Nanobody substitutions against a DUF1795 domain-containing protein

The target is a DUF1795 domain-containing protein from Hyphomicrobiales: MRWISTCVFLTMMGGAAFADDFQSSYIKFSLPSGWTCNIEHTEFVCDPPHLADQPRSAIMILAAKIAGPDDTLTAYVEHLNAVAKAKGPGAMIQAPKYSLINGVNWVDCTIEGSEVKNYKTRYLAVAKNGIAILYTFSAHKDYFDKLAGSAVLAVNTLQTLDDWKK

The starting nanobody, numbered sequentially along its chain, is: QLQLVESGGGLVQPGGSLRLSCAASGFSFGFRDMAWVRQPHGKGLEYIATISSDGGDTWYSDSVKGRFTISRDNAKNTLYLQMNSLKPEDTAMYYCARLSNFFPYSEIDYKGQGTQVTVSS

Predicted starting complex, target first:
């Protein structure tokens, strides 16, 4: 049955949640409107739009490089396990697993305190088409869940490019 | 523009001390792991110390452990290397370096111009 009647009023049209597009020689991706990015050398460093009830200190970094011999999913898993172990009990929020996102199988891991004390960081890492791609999203642990879903649009929309092959 | 500018090098006698500074600009310094590396004349680069973005985790090569201390002041966007008990084999060009976010091995993604340290009688 398709009376989506209760849901109909919340669908459609209200304020537009449009995406903004970003591109380098290696990758292109989108983020929801209001995100800002700067390119630092080979990395996109992106901030979410400010919300009244959260600190500004959330950050998404999306980086790509030509894959080297150590850019393997096994090596990524081993490294992330070692990082969490070094931070001690309770640091591993989500143990490394393989997550299928936009048709690509990513190493997916969340650790508390790995980059900044009292922050959670989600890591998505893959090597694809000769390119290593790293996504990190870091936010204070009290605000992480509010923003992590919007940040991952970058990975859900990510495409690799061939321009670096010249 | 991303910049790393080292200072504080010079000529010092064995057993002496120096403090190197690195002024960083053009990036979010407090979110980046940093390193000091050195290059003795005619030789390759050697990692000597690394420090995590918040300063909480450090690593030292065996050649400098116990003598050198890496530190950072994120409010001043500055990285430091305190070098004590200097030896002639510490003579090298010293570089401040920003590490990439990639793992399992962090690579240098930007390196400054360097500052010369010469330890000589």
């Amino acid at each position: 049955m398709r009376w989506i009647s209760t849901c109909v009023f919340l669908t459609m049209m209200g304020g537009a949640a449009f995406a903004d597009d970003f591109q380098s020689s290696y990758i292109k991706f989108s983020l929801p409107s209001g995100w800002t990015c700067n390119i630092e050398h080979t990395e996109f460093v992106c901030d979410p739009p400010h919300l009244a009830d959260q600190p500004r200190s959330a950050i998404m970094i999306l980086a790509a490089k030509i894959a080297g011999p150590d850019d393997t999913l096994t090596a990524y898993v081993e490294h992330l396990n070692a990082v969490a172990k070094a931070k001690g009990p309770g640091a591993m929020i989500q143990a490394p697993k393989y997550s299928l996102i936009n048709g690509v199988n990513w190493v997916d891991c969340t650790i508390e305190g790995s980059e900044v004390k009292n922050y959670k960081t989600r890591y998505l890492a893959v090597a694809k088409n000769g390119i290593a791609i790293l996504y990190t999203f870091s936010a204070h642990k009290d605000y992480f869940d509010k923003l992590a879903g919007s940040a991952v649009l970058a990975v859900n929309t990510l495409q690799t490019l061939d321009d670096w092959k010249k | 523009q991303l910049q790393l500018v080292e200072s504080g090098g010079g000529l010092v006698q064995p057993g002496g001390s120096l403090r190197l500074s690195c002024a960083a600009s053009g990036f979010s310094f407090g979110f980046r792991d940093m390193a000091w590396v050195r290059q003795p004349h005619g030789k390759g680069l050697e990692y000597i110390a690394t420090i995590s973005s918040d300063g909480g985790d450090t690593w030292y090569s065996d050649s400098v452990k116990g003598r050198f201390t890496i530190s950072r002041d994120n409010a001043k966007n500055t990285l430091y290397l305190q070098m004590n008990s200097l030896k002639p084999e510490d003579t090298a060009m010293y570089y401040c370096a920003r590490l990439s976010n990639f793992f399992p091995y962090s690579e240098i993604d930007y390196k400054g111009q360097g500052t010369q340290v010469t330890v000589s009688s």

All structures and outcomes here are computed predictions, and none has been checked at the bench.

The first design, S53A+N101I, ranks far better than the start. Nanobody N101 only grazes the target, whereas I101 rests against target strand residues E43, I61, A63 and L134 and makes a backbone hydrogen bond to E43. A53 gives up the serine's hydrogen bond to the backbone of target E115, but neighboring nanobody D54 now engages target V116 and K117. Nanobody R98 also gains a salt bridge to target E43. Isoleucine plausibly suits this mostly nonpolar patch, though the two substitutions cannot be judged separately. Both carry forward as the current lead.

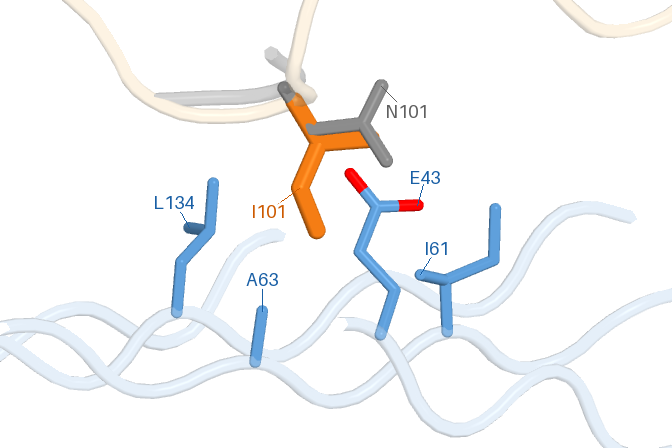
N101I, with the old side chain in gray, the new one in orange, and target E43, I61, A63 and L134 in blue. These views use one predicted model apiece and draw its polar contacts as dashes; the description keeps to bonds found in a majority of the models.

F31R+R98E ranks far worse than the current lead and is dropped. In the lead, F31 lies against target I59, V116 and Y119, and R98 forms salt bridges with target E40 and E43. The variant cannot be placed reliably on the target. Either a charge in a hydrophobic patch or an acid facing other acids could be responsible.

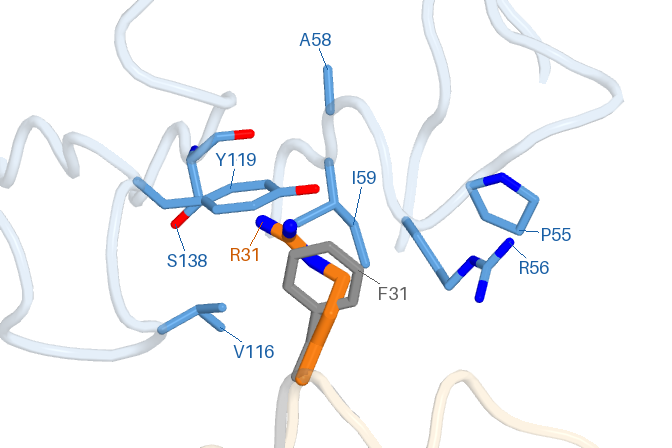
F31R laid onto the earlier design's pose, near target R56, I59, V116 and Y119.

D54N+F102W is predicted to impair binding severely, so the lead stays. D54 touches target V116 and hydrogen bonds to the backbone of K117, while F102 covers the target strand segments A63 to K65 and A132 to L134. With both replaced there is no trustworthy pose, and this design alone cannot say which substitution matters more.

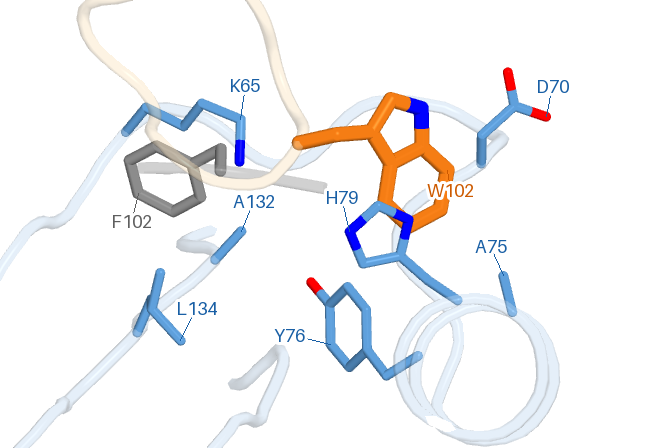
F102W among target residues including K65, Y76, A132 and L134.

S106V outperforms the current lead in silico and replaces it. Neither serine nor valine keeps a steady contact with the target. Nearby, nanobody Y105 gains a hydrogen bond to target D71, while I101 loses its backbone bond to target E43. The effect may be indirect, through the shape of the nanobody loop, but the contacts do not clearly explain it.

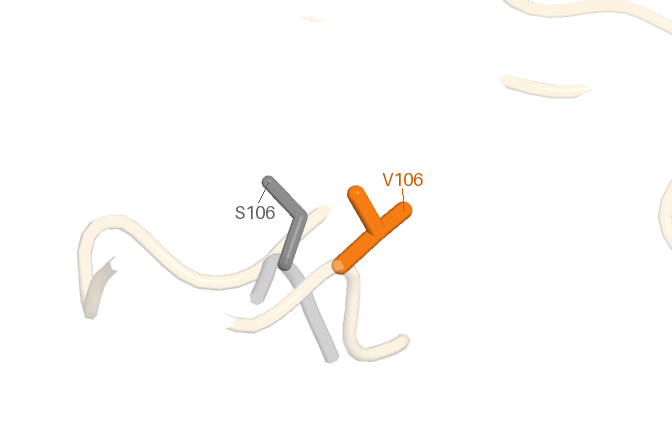
S106V, with no target residue close enough to be drawn.

With F103H, the nanobody ranks far lower, and phenylalanine stays. F103 nestles against target helix residues Y76, H79 and L80 and strand residues Y123 and L134. The histidine variant has no dependable pose, perhaps because its smaller, more polar ring is a poor match for that largely hydrophobic pocket.

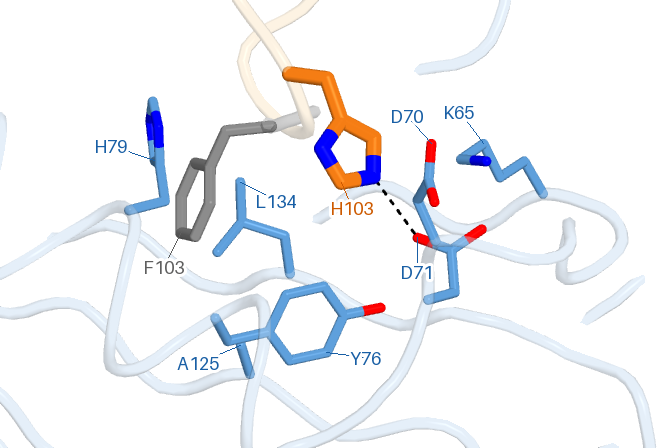
F103H with nearby target residues including Y76, H79 and L134.

F31P underperforms by a wide margin in silico and is set aside. The lead's F31 contacts target R56, I59, V116 and Y119, but with proline the binding geometry becomes uncertain. Proline both removes the aromatic ring and constrains the backbone, and either could contribute.

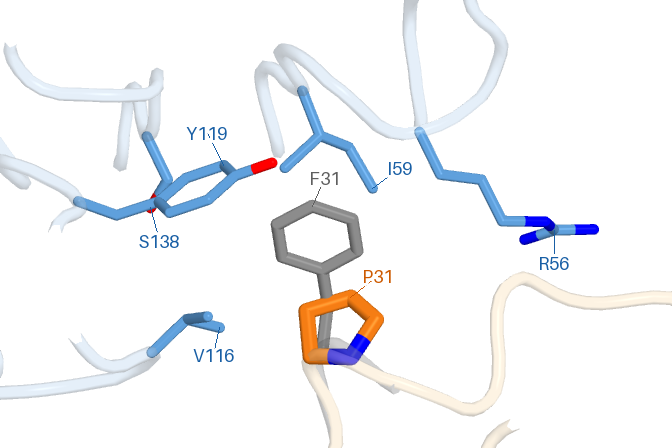
F31P overlaid on the earlier design's pose, beside target R56, I59, V116 and Y119.

Y105R is predicted to improve binding and becomes the current lead. Tyrosine leans on target loop residues D70 and D71 and hydrogen bonds to D71, whereas arginine forms a salt bridge with D70. Nanobody E107 also gains a salt bridge to target K65, and nanobody P104 reaches target Y76. A positive side chain seems to suit this acidic loop.

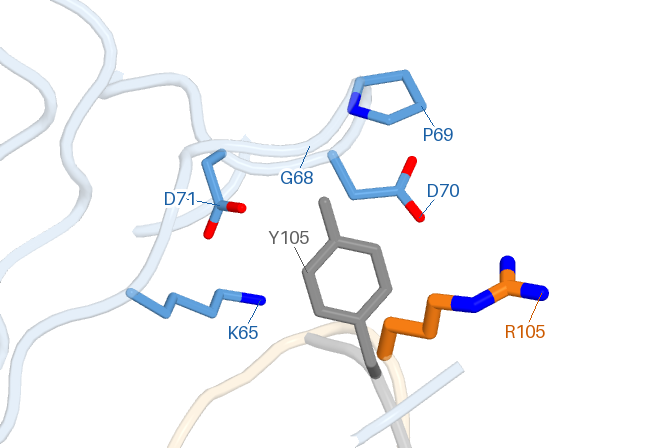
Y105R alongside target K65, P69, D70 and D71.

R32G ranks far worse and is not kept. R32 forms a salt bridge with target E43, and the glycine variant yields no convincing complex. Losing that charge pair is a likely cause, although glycine may also loosen the backbone.

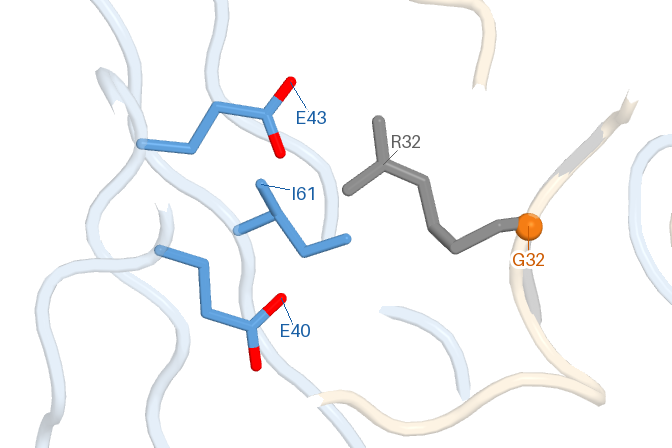
R32G placed on the earlier design's pose, near target E40, E43 and I61.

F103W ranks lower than the current lead, which stands. Tryptophan touches the same target residues as phenylalanine: Y76, H79, L80, Y123 and L134. Although contacts appear elsewhere, nanobody P104 loses its packing against target D70 and A75, as does nanobody I101 against target E43. The larger ring may fit only by displacing its neighbors.

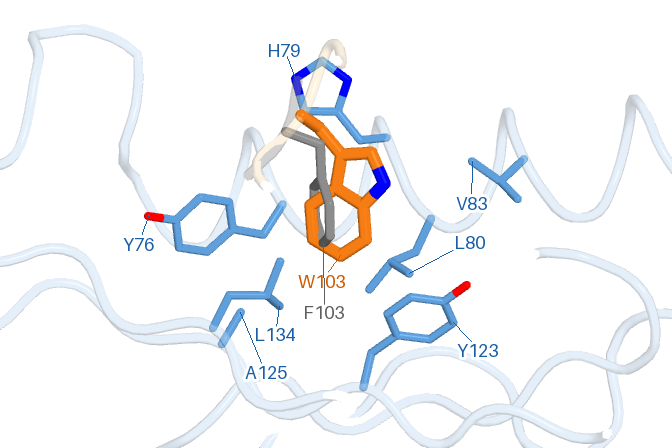
F103W surrounded by target Y76, H79, L80, Y123 and L134.

F102W on its own ranks about the same as the current lead and is not adopted. Tryptophan preserves phenylalanine's contacts with target A63 to K65 and A132 to L134, with some losses at other nanobody positions. This tolerance points toward D54N, or the combination, as the trouble in D54N+F102W, though the lead has changed since then.

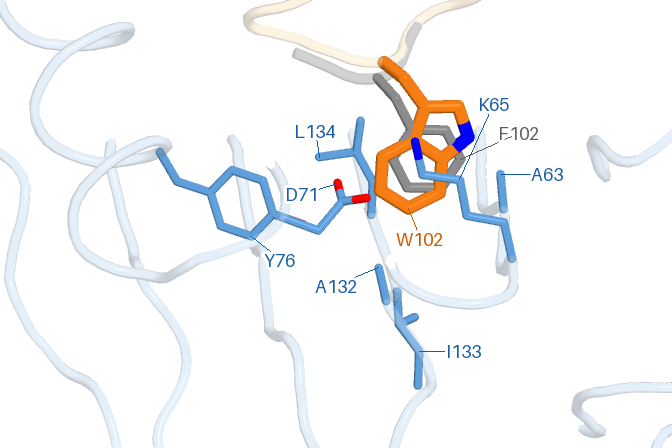
F102W beside target A63, K65, A132, I133 and L134.

R98H is predicted to impair binding greatly, so arginine remains. R98 pairs with target E40 and E43 and hydrogen bonds to the E40 backbone, while histidine scarcely reaches either glutamate. Nanobody P104 also loses contact with target D70, A75 and Y76, and gains elsewhere do not compensate. Shorter and mostly uncharged, histidine probably cannot satisfy this acidic site.

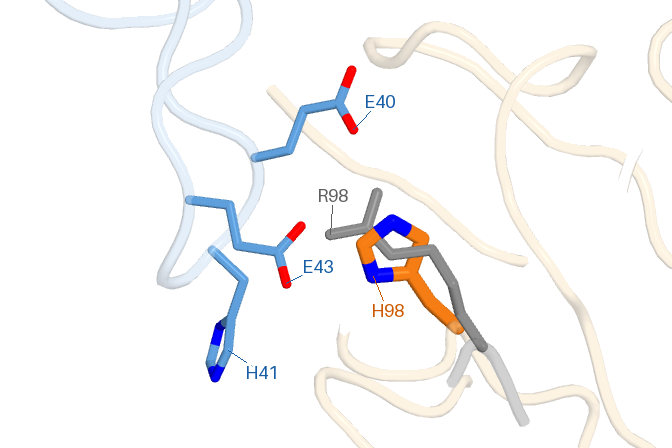
R98H with target E40, H41 and E43.

F31A ranks far lower and is discarded. Trimming the side chain to a methyl group removes the ring that meets target I59, V116 and Y119, and no reliable pose remains. Alanine lacks proline's backbone constraint, so the missing ring itself looks important.

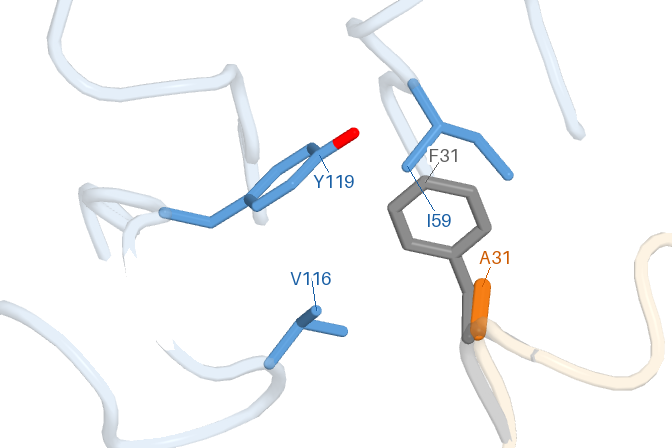
F31A superimposed on the earlier design's pose, near target I59, V116 and Y119.

F103S+D109N underperforms the current lead in silico, and neither substitution is kept. S103 trades the ring's packing in the target pocket for a backbone hydrogen bond to target H79. N109 removes a negative charge near target E43 and hydrogen bonds to target T42, keeping the backbone bond to H41 but not the packing. Nanobody F102 shifts from target A63 and A64 toward L80 and Y123. It may partly fill the vacated pocket, which could explain a milder setback than with F103H, but the two substitutions' effects are entangled.

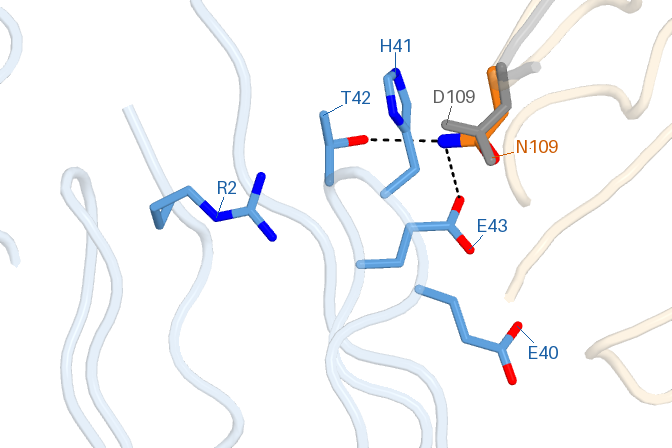
D109N near target E40, H41, T42 and E43.

P104G+E107D ranks far worse, leaving the lead unchanged. P104 sits against target D70, A75, Y76 and H79, whereas glycine only brushes H79. E107 forms a salt bridge with target K65 that the shorter aspartate does not keep. Lost packing, a floppier loop and the broken charge pair could all play a part.

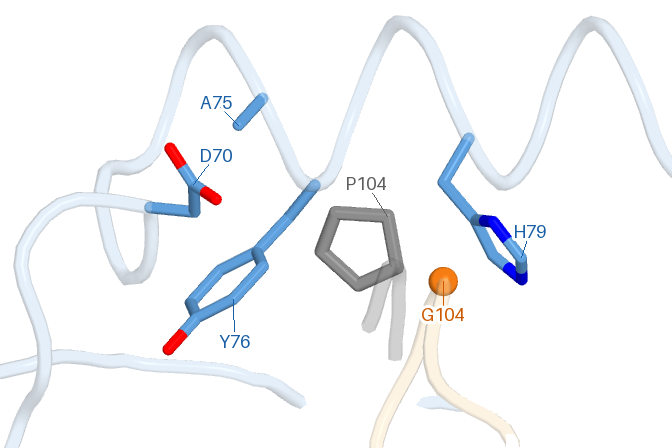
P104G next to target D70, A75, Y76 and H79.

D33A ranks higher and takes over as the current lead. D33 holds a negative charge close to target E115, while alanine makes no lasting target contact. Nanobody F27 also comes to rest against target E40. The gain probably reflects relief of repulsion, which requires no new contact from the substituted residue.

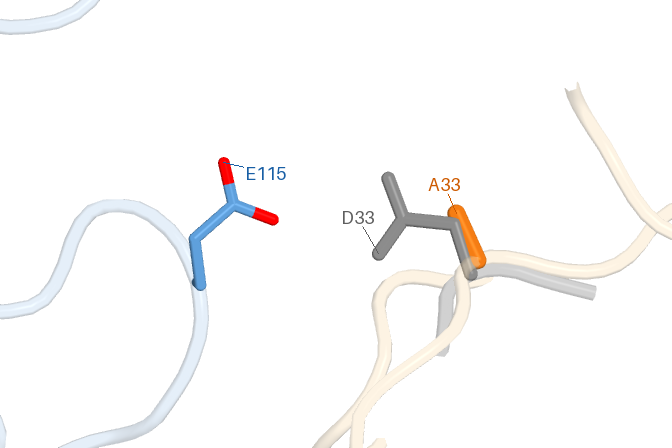
D33A with target E115.

F31L is predicted to impair binding sharply and is dropped. Phenylalanine spans target R56, I59, V116 and Y119, but leucine retains only I59, and nanobody S28 loses its hydrogen bond to target R56. Hydrophobicity alone appears insufficient here. Together with arginine, proline and alanine, leucine suggests that the site needs a broad aromatic ring.

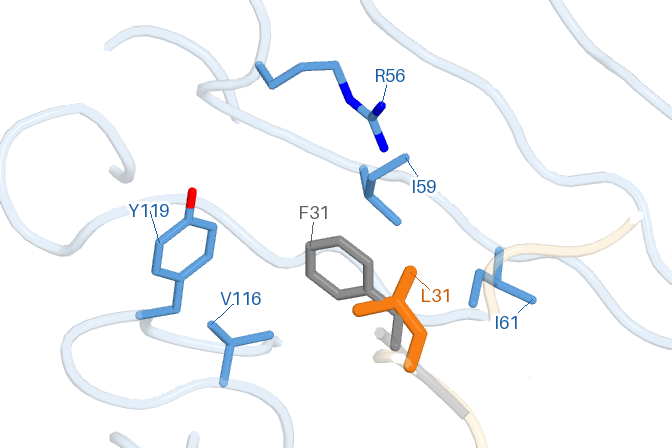
F31L among target R56, I59, I61, V116 and Y119.

The best design overall carries D33A+S53A+N101I+Y105R+S106V. It ranks far better than the start, and its interface is predicted with confidence.

Its sequence is: QLQLVESGGGLVQPGGSLRLSCAASGFSFGFRAMAWVRQPHGKGLEYIATISADGGDTWYSDSVKGRFTISRDNAKNTLYLQMNSLKPEDTAMYYCARLSIFFPRVEIDYKGQGTQVTVSS

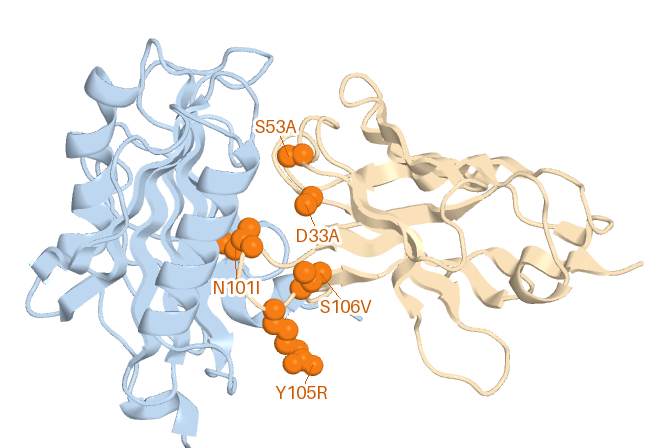
The whole final complex, with the target in pale blue, the nanobody in pale orange, and side chains that differ from the start as orange spheres.

Against this target, the predictions favor a hydrophobic run at nanobody positions 101 to 104. Isoleucine at 101 and phenylalanine or tryptophan at 102 cover the target's strands, phenylalanine at 103 fills the pocket between helix and strands, and proline at 104 lies along the helix. A separate phenylalanine at 31 anchors the patch around target I59, V116 and Y119. Valine is preferred to serine at nanobody position 106, for reasons the contacts leave open.

Around that core, the predictions favor complementary charges: arginines at nanobody positions 32 and 98 for target E43, and another at 105 for target D70. Nanobody D54 and E107 also look worth keeping, although they, like positions 101 and 104, are changed only in paired substitutions. The choices to avoid are an acid at 33 facing target E115, a nonaromatic residue at 31, a polar or bulkier side chain at 103, and the loss of positive charge at 32 or 98.